Side-chain swaps in a nanobody against a cupin domain

The site on this Chloroflexota cupin type-2 domain-containing protein poses a mixed chemical problem. Its strands, loops and helix present leucines and valines beside charged side chains and backbone groups, so a binder must cover nonpolar surface without stranding polar atoms. All structures and binding changes here come from computation, and none is confirmed by measurement.

Target sequence: MTEHTYLRTHDLAAEHLLIDLGEAVTELHGLVPDSQDRSAVTLVKQGGLSVVLTHLHAGGTLAEHSAPGATTVQVLDGHVRIRVGDDTIEVPAGRLVAFDARVRHSVEALEDSVLLLTLAQAPA

Starting nanobody: QVQLQESGGGLVQPGGSLRLSCAASGRTSNINWMSWFRQAPGKEREFVATAMWLLRLTFYADSVQGRFTVSRDNAKNTVYLQMNSLKPEDTAVYYCAITRQRGIFEDTDYWGQGTQVTVSS

The two are predicted to dock like this:
């Protein structure tokens, strides 16, 4: 049972990582999005923790989904609308919404937005 | 689905330099990170350096900080590792790895076959 000891290239490569989110937001806004296959970047994936930075154009969406653990959607820049069941929540920069694992939701950007998404799930 | 081709390994004297290349082919959309790892005989594979595809983020292991530089050419889907001031303890098989983003929280990792670097007088 020695197949692979490494799970992912961006799992914490050292005991700690420093990521300047202000710089990351600035750089992401400076990019000209050409396709959605490069609109999200996993910053951290370790154990049951995932942290993803994503950019949405105005009118862009994250389709309705749920995750295998609790999640948050934090707006670092911009303004989004989140649908949860029959509810609609507007989330400007500086705010965060948390979801239980089984809660389906979708996100629509009302303006160009940068989001920090976090997933916490129990280790296998 | 993704193939990684490493090159540039070889034998070099202490204090010398080598430049490794890793070219990705196949389904190369949504690459997040392109990284270098190494494995010396009898040791576990360890992280060396990484570069993010979209943002100007790079990270290095403490043991190589200041001596190695990772860079990328996005048009060629290629990452490079410039290794300067090489030491015998840098002797290892060097592996390229990439992570492709498949969904918001879903990634797939791909690994190259490795290239040998030997630093010896």
């Amino acid at each position: 049972m020695t197949e692979h000891t490494y799970l992912r290239t961006h799992d914490l490569a050292a005991e700690h990582l420093l990521i300047d989110l202000g710089e990351a937001v600035t750089e992401l806004h400076g990019l000209v999005p050409d396709s959605q296959d490069r609109s999200a970047v996993t910053l951290v994936k370790q154990g049951g923790l995932s942290v993803v930075l994503t950019h949405l154009h105005a009118g862009g969406t994250l389709a309705e989904h749920s995750a295998p653990g609790a999640t948050t959607v934090q707006v670092l820049d911009g303004h989004v609308r989140i649908r949860v069941g029959d509810d609609t929540i507007e989330v400007p920069a500086g705010r965060l919404v948390a979801f239980d694992a089984r809660v389906r939701h979708s996100v629509e950007a009302l303006e160009d937005s940068v989001l920090l998404l976090t997933l916490a799930q129990a280790p296998a | 689905q993704v193939q990684l081709q490493e090159s540039g390994g070889g034998l070099v004297q202490p204090g010398g330099s080598l430049r490794l290349s890793c070219a990705a082919s196949g389904r190369t959309s949504n690459i997040n990170w392109m990284s270098w790892f190494r494995q010396a005989p009898g040791k576990e594979r360890e992280f060396v350096a990484t570069a993010m595809w979209l943002l100007r983020l790079t990270f290095y292991a403490d043991s190589v900080q200041g001596r190695f530089t990772v860079s990328r050419d996005n048009a060629k889907n290629t990452v490079y590792l410039q290794m300067n001031s090489l030491k015998p303890e840098d002797t290892a098989v060097y592996y390229c790895a990439i992570t492709r983003q498949r969904g918001i929280f879903e990634d797939t990792d791909y690994w190259g076959q490795g290239t040998q670097v030997t630093v010896s007088s």

Numbering is sequential along each chain and follows no antibody scheme. Each trial is compared with the parent, the best design so far.

Trial 1 swaps tryptophan 33 to tyrosine in CDR1 and leucine 57 to arginine in CDR2, and the predicted verdict is reduced binding. The parent's Trp33 rests against target His10 and hydrogen-bonds to the backbone of target Thr42, while its Leu57 grazes target Leu43. The variant cannot be placed reliably, so the smaller ring and the new charge both remain possible causes.

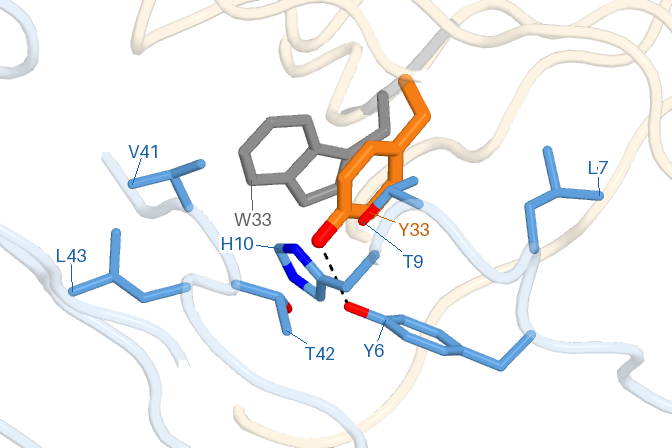
Tryptophan 33 to tyrosine near target His10 and Thr42, with the old side chain gray, the new one orange and target residues blue. These views use one predicted model apiece and draw its polar contacts as dashes; a bond that most other predictions lack is treated as absent in the text.

Once trial 2 changes phenylalanine 105 to tyrosine and aspartate 107 to glycine in CDR3, the modelled interaction weakens. The parent's Phe105 lies on a largely nonpolar patch of target Ser50, Val52, Leu117, Thr118 and Leu119, and its Asp107 forms a salt bridge with target Arg8. Burying a hydroxyl or removing that charge could be costly, though the variant's pose is uncertain.

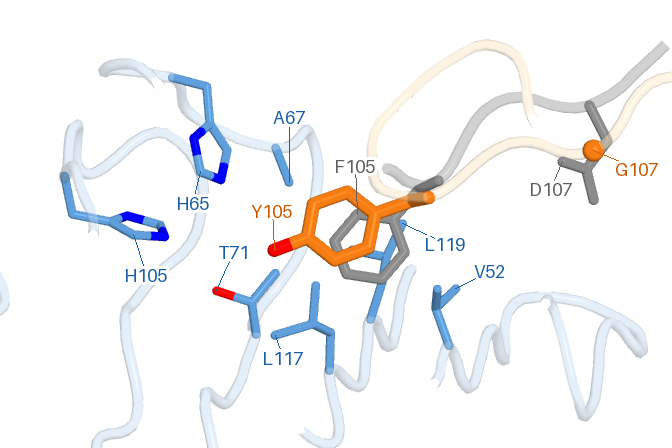
Phenylalanine 105 to tyrosine and aspartate 107 to glycine, with target Val52, Leu117 and Leu119.

With asparagine 30 to glycine in CDR1 and threonine 108 to tyrosine in CDR3, predicted engagement fades sharply in trial 3. The parent's Asn30 hydrogen-bonds to the backbone of target Asp37 and Arg38, whereas its Thr108 only brushes target Arg8. No dependable pose emerges to explain so large a loss.

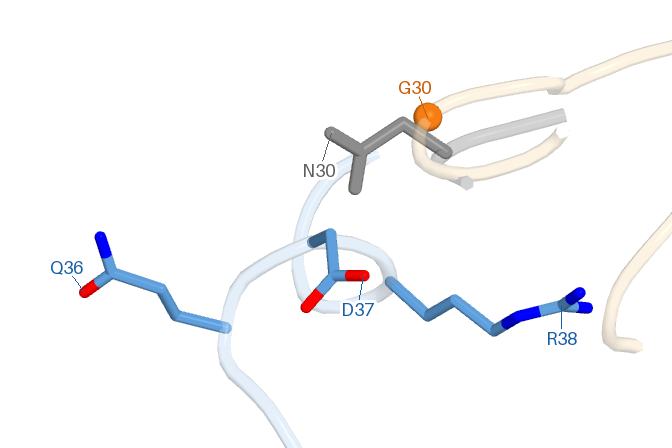
Asparagine 30 to glycine, overlaid on the parent's pose, with target Gln36, Asp37 and Arg38.

In trial 4, the form carrying isoleucine 104 to phenylalanine and phenylalanine 105 to isoleucine is expected to grip far less tightly. The parent's Ile104 meets target Leu62 and His65, next to its Phe105 on the nonpolar patch. The new contacts are unresolved, but since the swaps merely reverse two hydrophobic residues, shape and placement probably matter here.

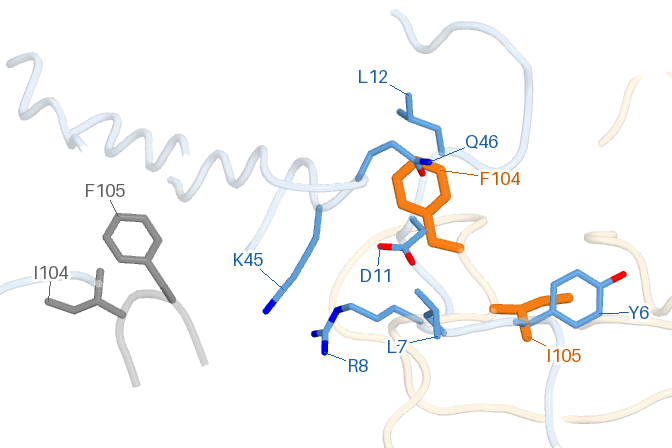
Isoleucine 104 to phenylalanine and phenylalanine 105 to isoleucine, overlaid on the parent's pose, with target Arg8, Leu12 and Lys45.

Trial 5 pairs asparagine 30 to glycine with arginine 56 to serine in CDR2, leaving predicted affinity about the same. The binder's Gly30 has no lasting contact, while its Ser56 keeps the backbone hydrogen bond to target Glu27 and adds another. The pose shifts, and the swaps are not kept. Tolerance of glycine here suggests that tyrosine 108 drove the loss in trial 3, unless serine is compensating.

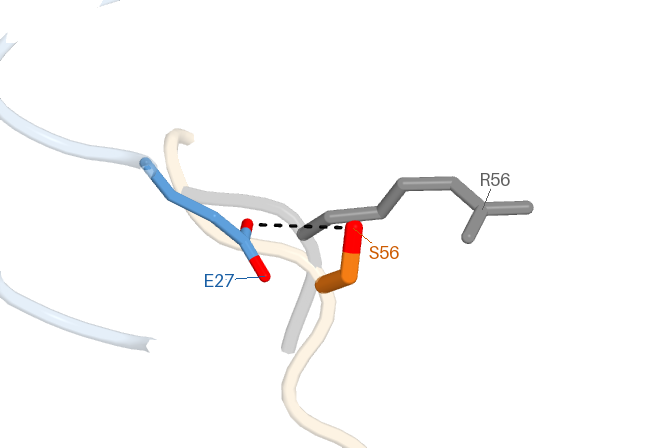
Arginine 56 to serine beside target Glu27.

According to the prediction for trial 6, glutamine 101 to methionine in CDR3 makes the binder better at holding the target. Glutamine touches target Ala40 and hydrogen-bonds to target Thr42; methionine gives up those bonds and lies against target Ala40, Val41, Thr42 and Val52 as the pose adjusts. A flexible nonpolar chain apparently suits this strand surface better than an amide. This variant becomes the parent.

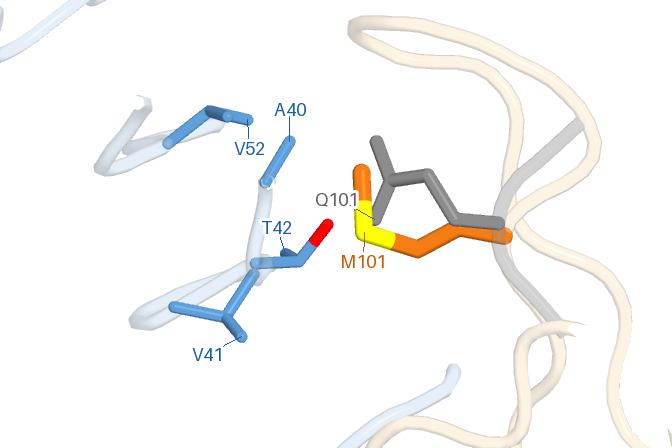
Glutamine 101 to methionine among target Ala40, Val41, Thr42 and Val52.

The computed verdict on arginine 56 to proline, trial 7, is reduced binding. Arginine leans on target Glu27 and hydrogen-bonds to it through its own backbone, while proline holds no stable contact. Proline lacks the backbone NH, which plausibly explains why it fares worse than serine.

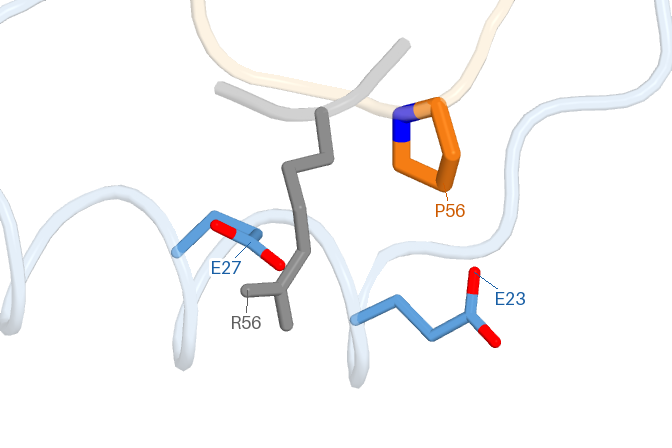
Arginine 56 to proline near target Glu23 and Glu27.

Once trial 8 introduces isoleucine 104 to tyrosine and phenylalanine 105 to tyrosine, the predicted interaction weakens. In a shifted pose, binder position 104 trades target Leu117 for Leu62, His65 and a hydrogen bond to the Ala63 backbone. The binder's Tyr105 leaves target Ser50, Val52 and Thr118 for Ala67 and Thr71. The new contacts seem not to repay this partial departure from the patch.

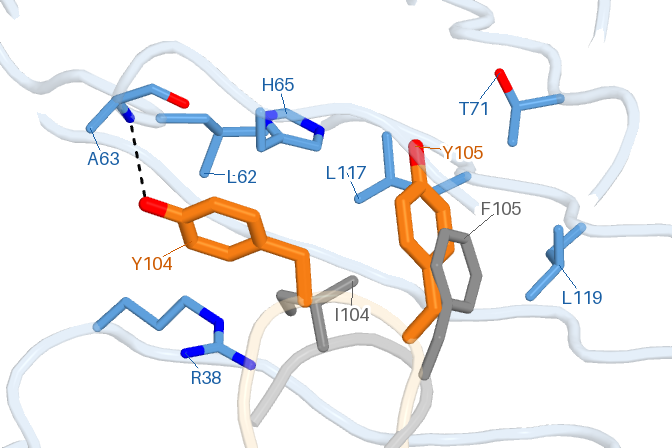
Isoleucine 104 and phenylalanine 105, each to tyrosine, with target Leu62, His65, Thr71 and Leu117.

In trial 9, the isoleucine 104 to asparagine variant's computed engagement falls steeply. Isoleucine touches target Leu117 in the parent, and the variant has no trustworthy pose. Because asparagine is similar in size but polar, this lone swap points to a need for hydrophobic character.

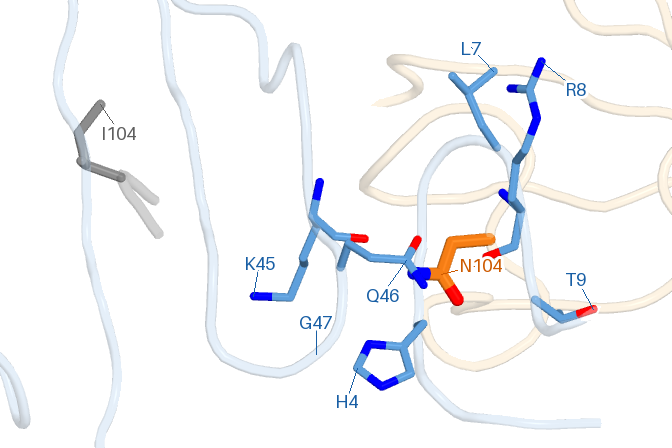
Isoleucine 104 to asparagine, overlaid on the parent's pose, with target Leu7, Arg8 and Lys45.

The leucine 55 to serine form in trial 10 is predicted to grip much less tightly. This CDR2 leucine nestles against Ala24, Glu27 and Leu28 on the target's helix. Serine is probably too small and polar to cover that face, although its own contacts cannot be assigned.

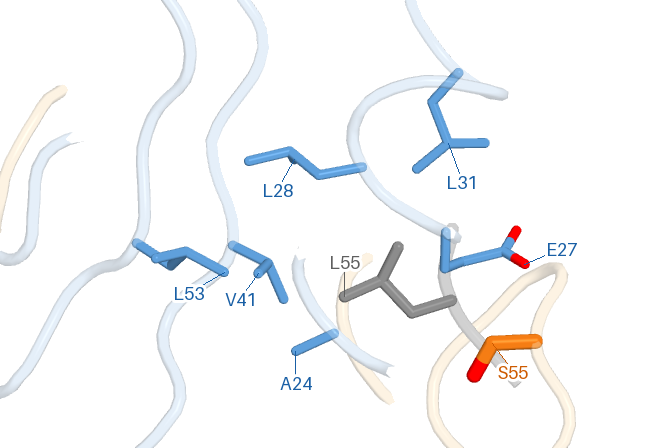
Leucine 55 to serine beside target Ala24, Glu27 and Leu28.

Trial 11, leucine 57 to phenylalanine with phenylalanine 105 to isoleucine, severely compromises modelled affinity. The parent's Leu57 only skims target Ile19 and Leu43, while its Phe105 covers the nonpolar patch. The variant's placement is unclear. The echo of trial 4 implicates the missing ring at 105, but neither trial isolates it.

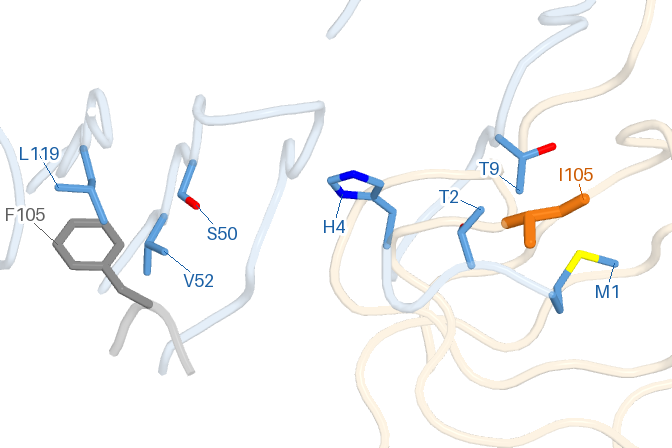
Phenylalanine 105 to isoleucine, overlaid on the parent's pose, with target Ser50, Val52 and Leu119.

By the prediction for trial 12, methionine 52 to phenylalanine in CDR2 and glycine 103 to glutamate in CDR3 improve the binder's hold. The ring keeps methionine's contact with target Val41 and also reaches Leu43. Glutamate forms a salt bridge with target Arg38, where glycine had no consistent partner. The pose shifts, bringing binder Trp33 onto target Leu12. Either swap could supply the gain, and both are carried forward.

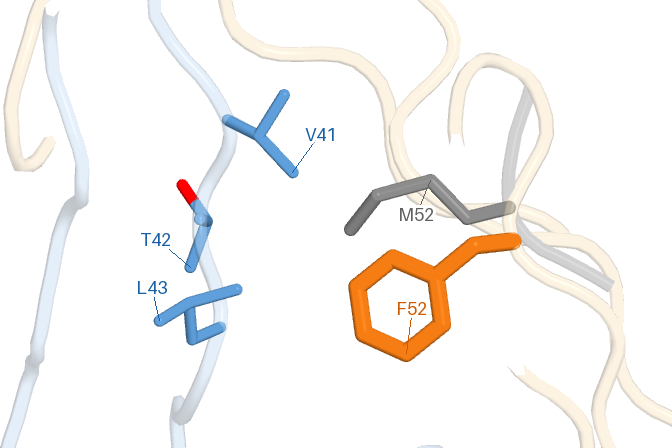
Methionine 52 to phenylalanine beside target Val41, Thr42 and Leu43.

For trial 13, asparagine 32 to arginine in CDR1 and leucine 54 to serine in CDR2, the predicted verdict is greatly reduced binding. The parent's Asn32 hydrogen-bonds to the backbone of target Thr42, and its Leu54 contacts target Leu31. Arginine may crowd the strand and serine may uncover nonpolar surface, but no reliable pose distinguishes these explanations.

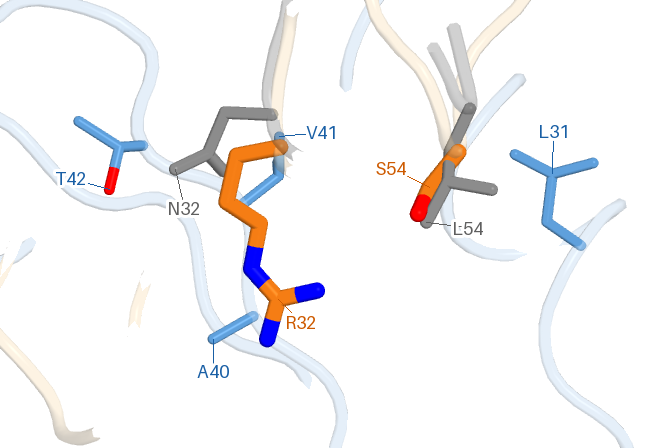
Asparagine 32 to arginine and leucine 54 to serine, with target Leu31, Val41 and Thr42.

Once trial 14 changes arginine 56 to histidine and phenylalanine 105 to tyrosine, the computed interaction weakens. Histidine keeps the backbone hydrogen bond to target Glu27 and adds another, but loses the salt bridge arginine makes in this parent. Tyrosine again drops target Thr118 and reaches Ala67 and Thr71. The lost charge, the added hydroxyl or both may be responsible.

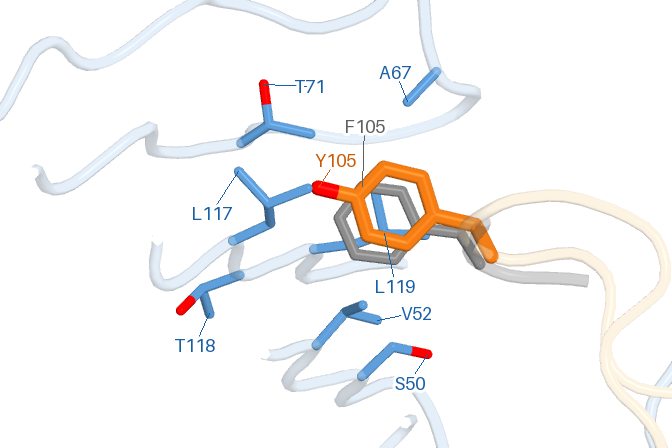
Phenylalanine 105 to tyrosine among target Val52, Ala67, Thr71, Leu117 and Leu119.

With asparagine 32 to glutamine and threonine 99 to leucine, predicted engagement intensifies in trial 15. Glutamine preserves the hydrogen bond to the backbone of target Thr42. In CDR3, threonine scarcely reaches target Leu12, whereas leucine settles against target Leu12 and Lys45. Meanwhile binder Phe52 loses target Val41, and binder Met101 loses target Val41 and Thr42. Added nonpolar burial is a plausible source of the gain, although neither swap is tested alone. Both are kept.

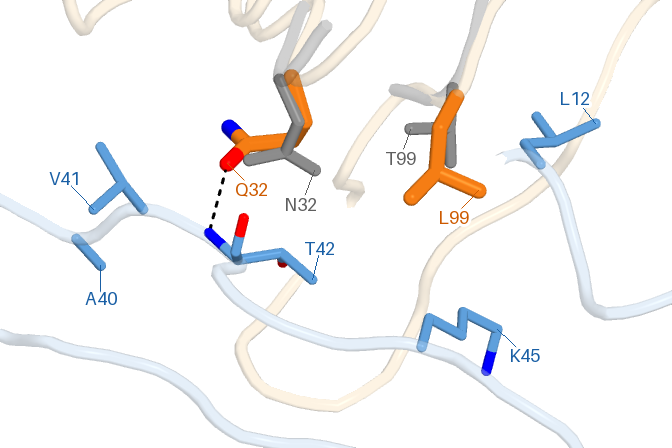
Asparagine 32 to glutamine and threonine 99 to leucine, with target Leu12, Thr42 and Lys45.

This variant is the best overall, carrying Gln32, Phe52, Leu99, Met101 and Glu103. It is predicted to bind far better than the starting nanobody, with moderate confidence in the modelled interface.

Final sequence: QVQLQESGGGLVQPGGSLRLSCAASGRTSNIQWMSWFRQAPGKEREFVATAFWLLRLTFYADSVQGRFTVSRDNAKNTVYLQMNSLKPEDTAVYYCAILRMREIFEDTDYWGQGTQVTVSS

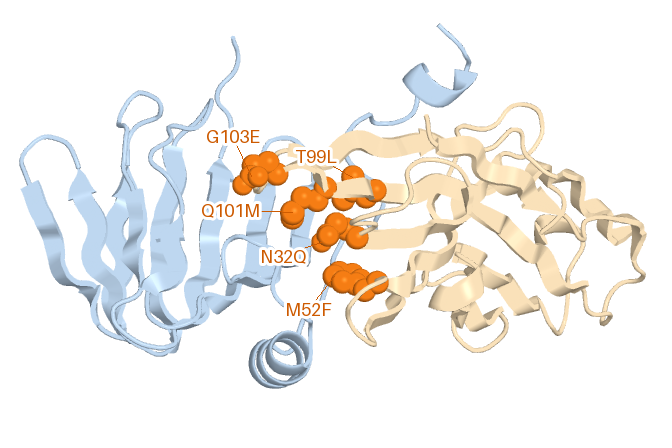
The final complex, with the target pale blue, the binder pale orange and side chains that differ from the start as orange spheres.

The predictions favor a binder with well-fitted hydrophobic side chains in several places. Its Ile104 and Phe105 cover the patch around target Val52 and Leu117, its Leu54 and Leu55 lie between the target's helix and Val41, its Phe52 meets target Leu43, and its Trp33 and Leu99 join framework aromatics around target Leu12. Methionine is preferred to glutamine at 101, although its contacts recede in the final model.

Polar groups are favored where they have partners: an amide at 32 for the backbone of target Thr42, a carboxylate at 103 for target Arg38, and a backbone NH at 56 for target Glu27. The clearest things to avoid are small polar residues at 55 or 104 and proline at 56. Every variant replacing the binder's Phe105 is also predicted to bind less well, though always alongside a second swap.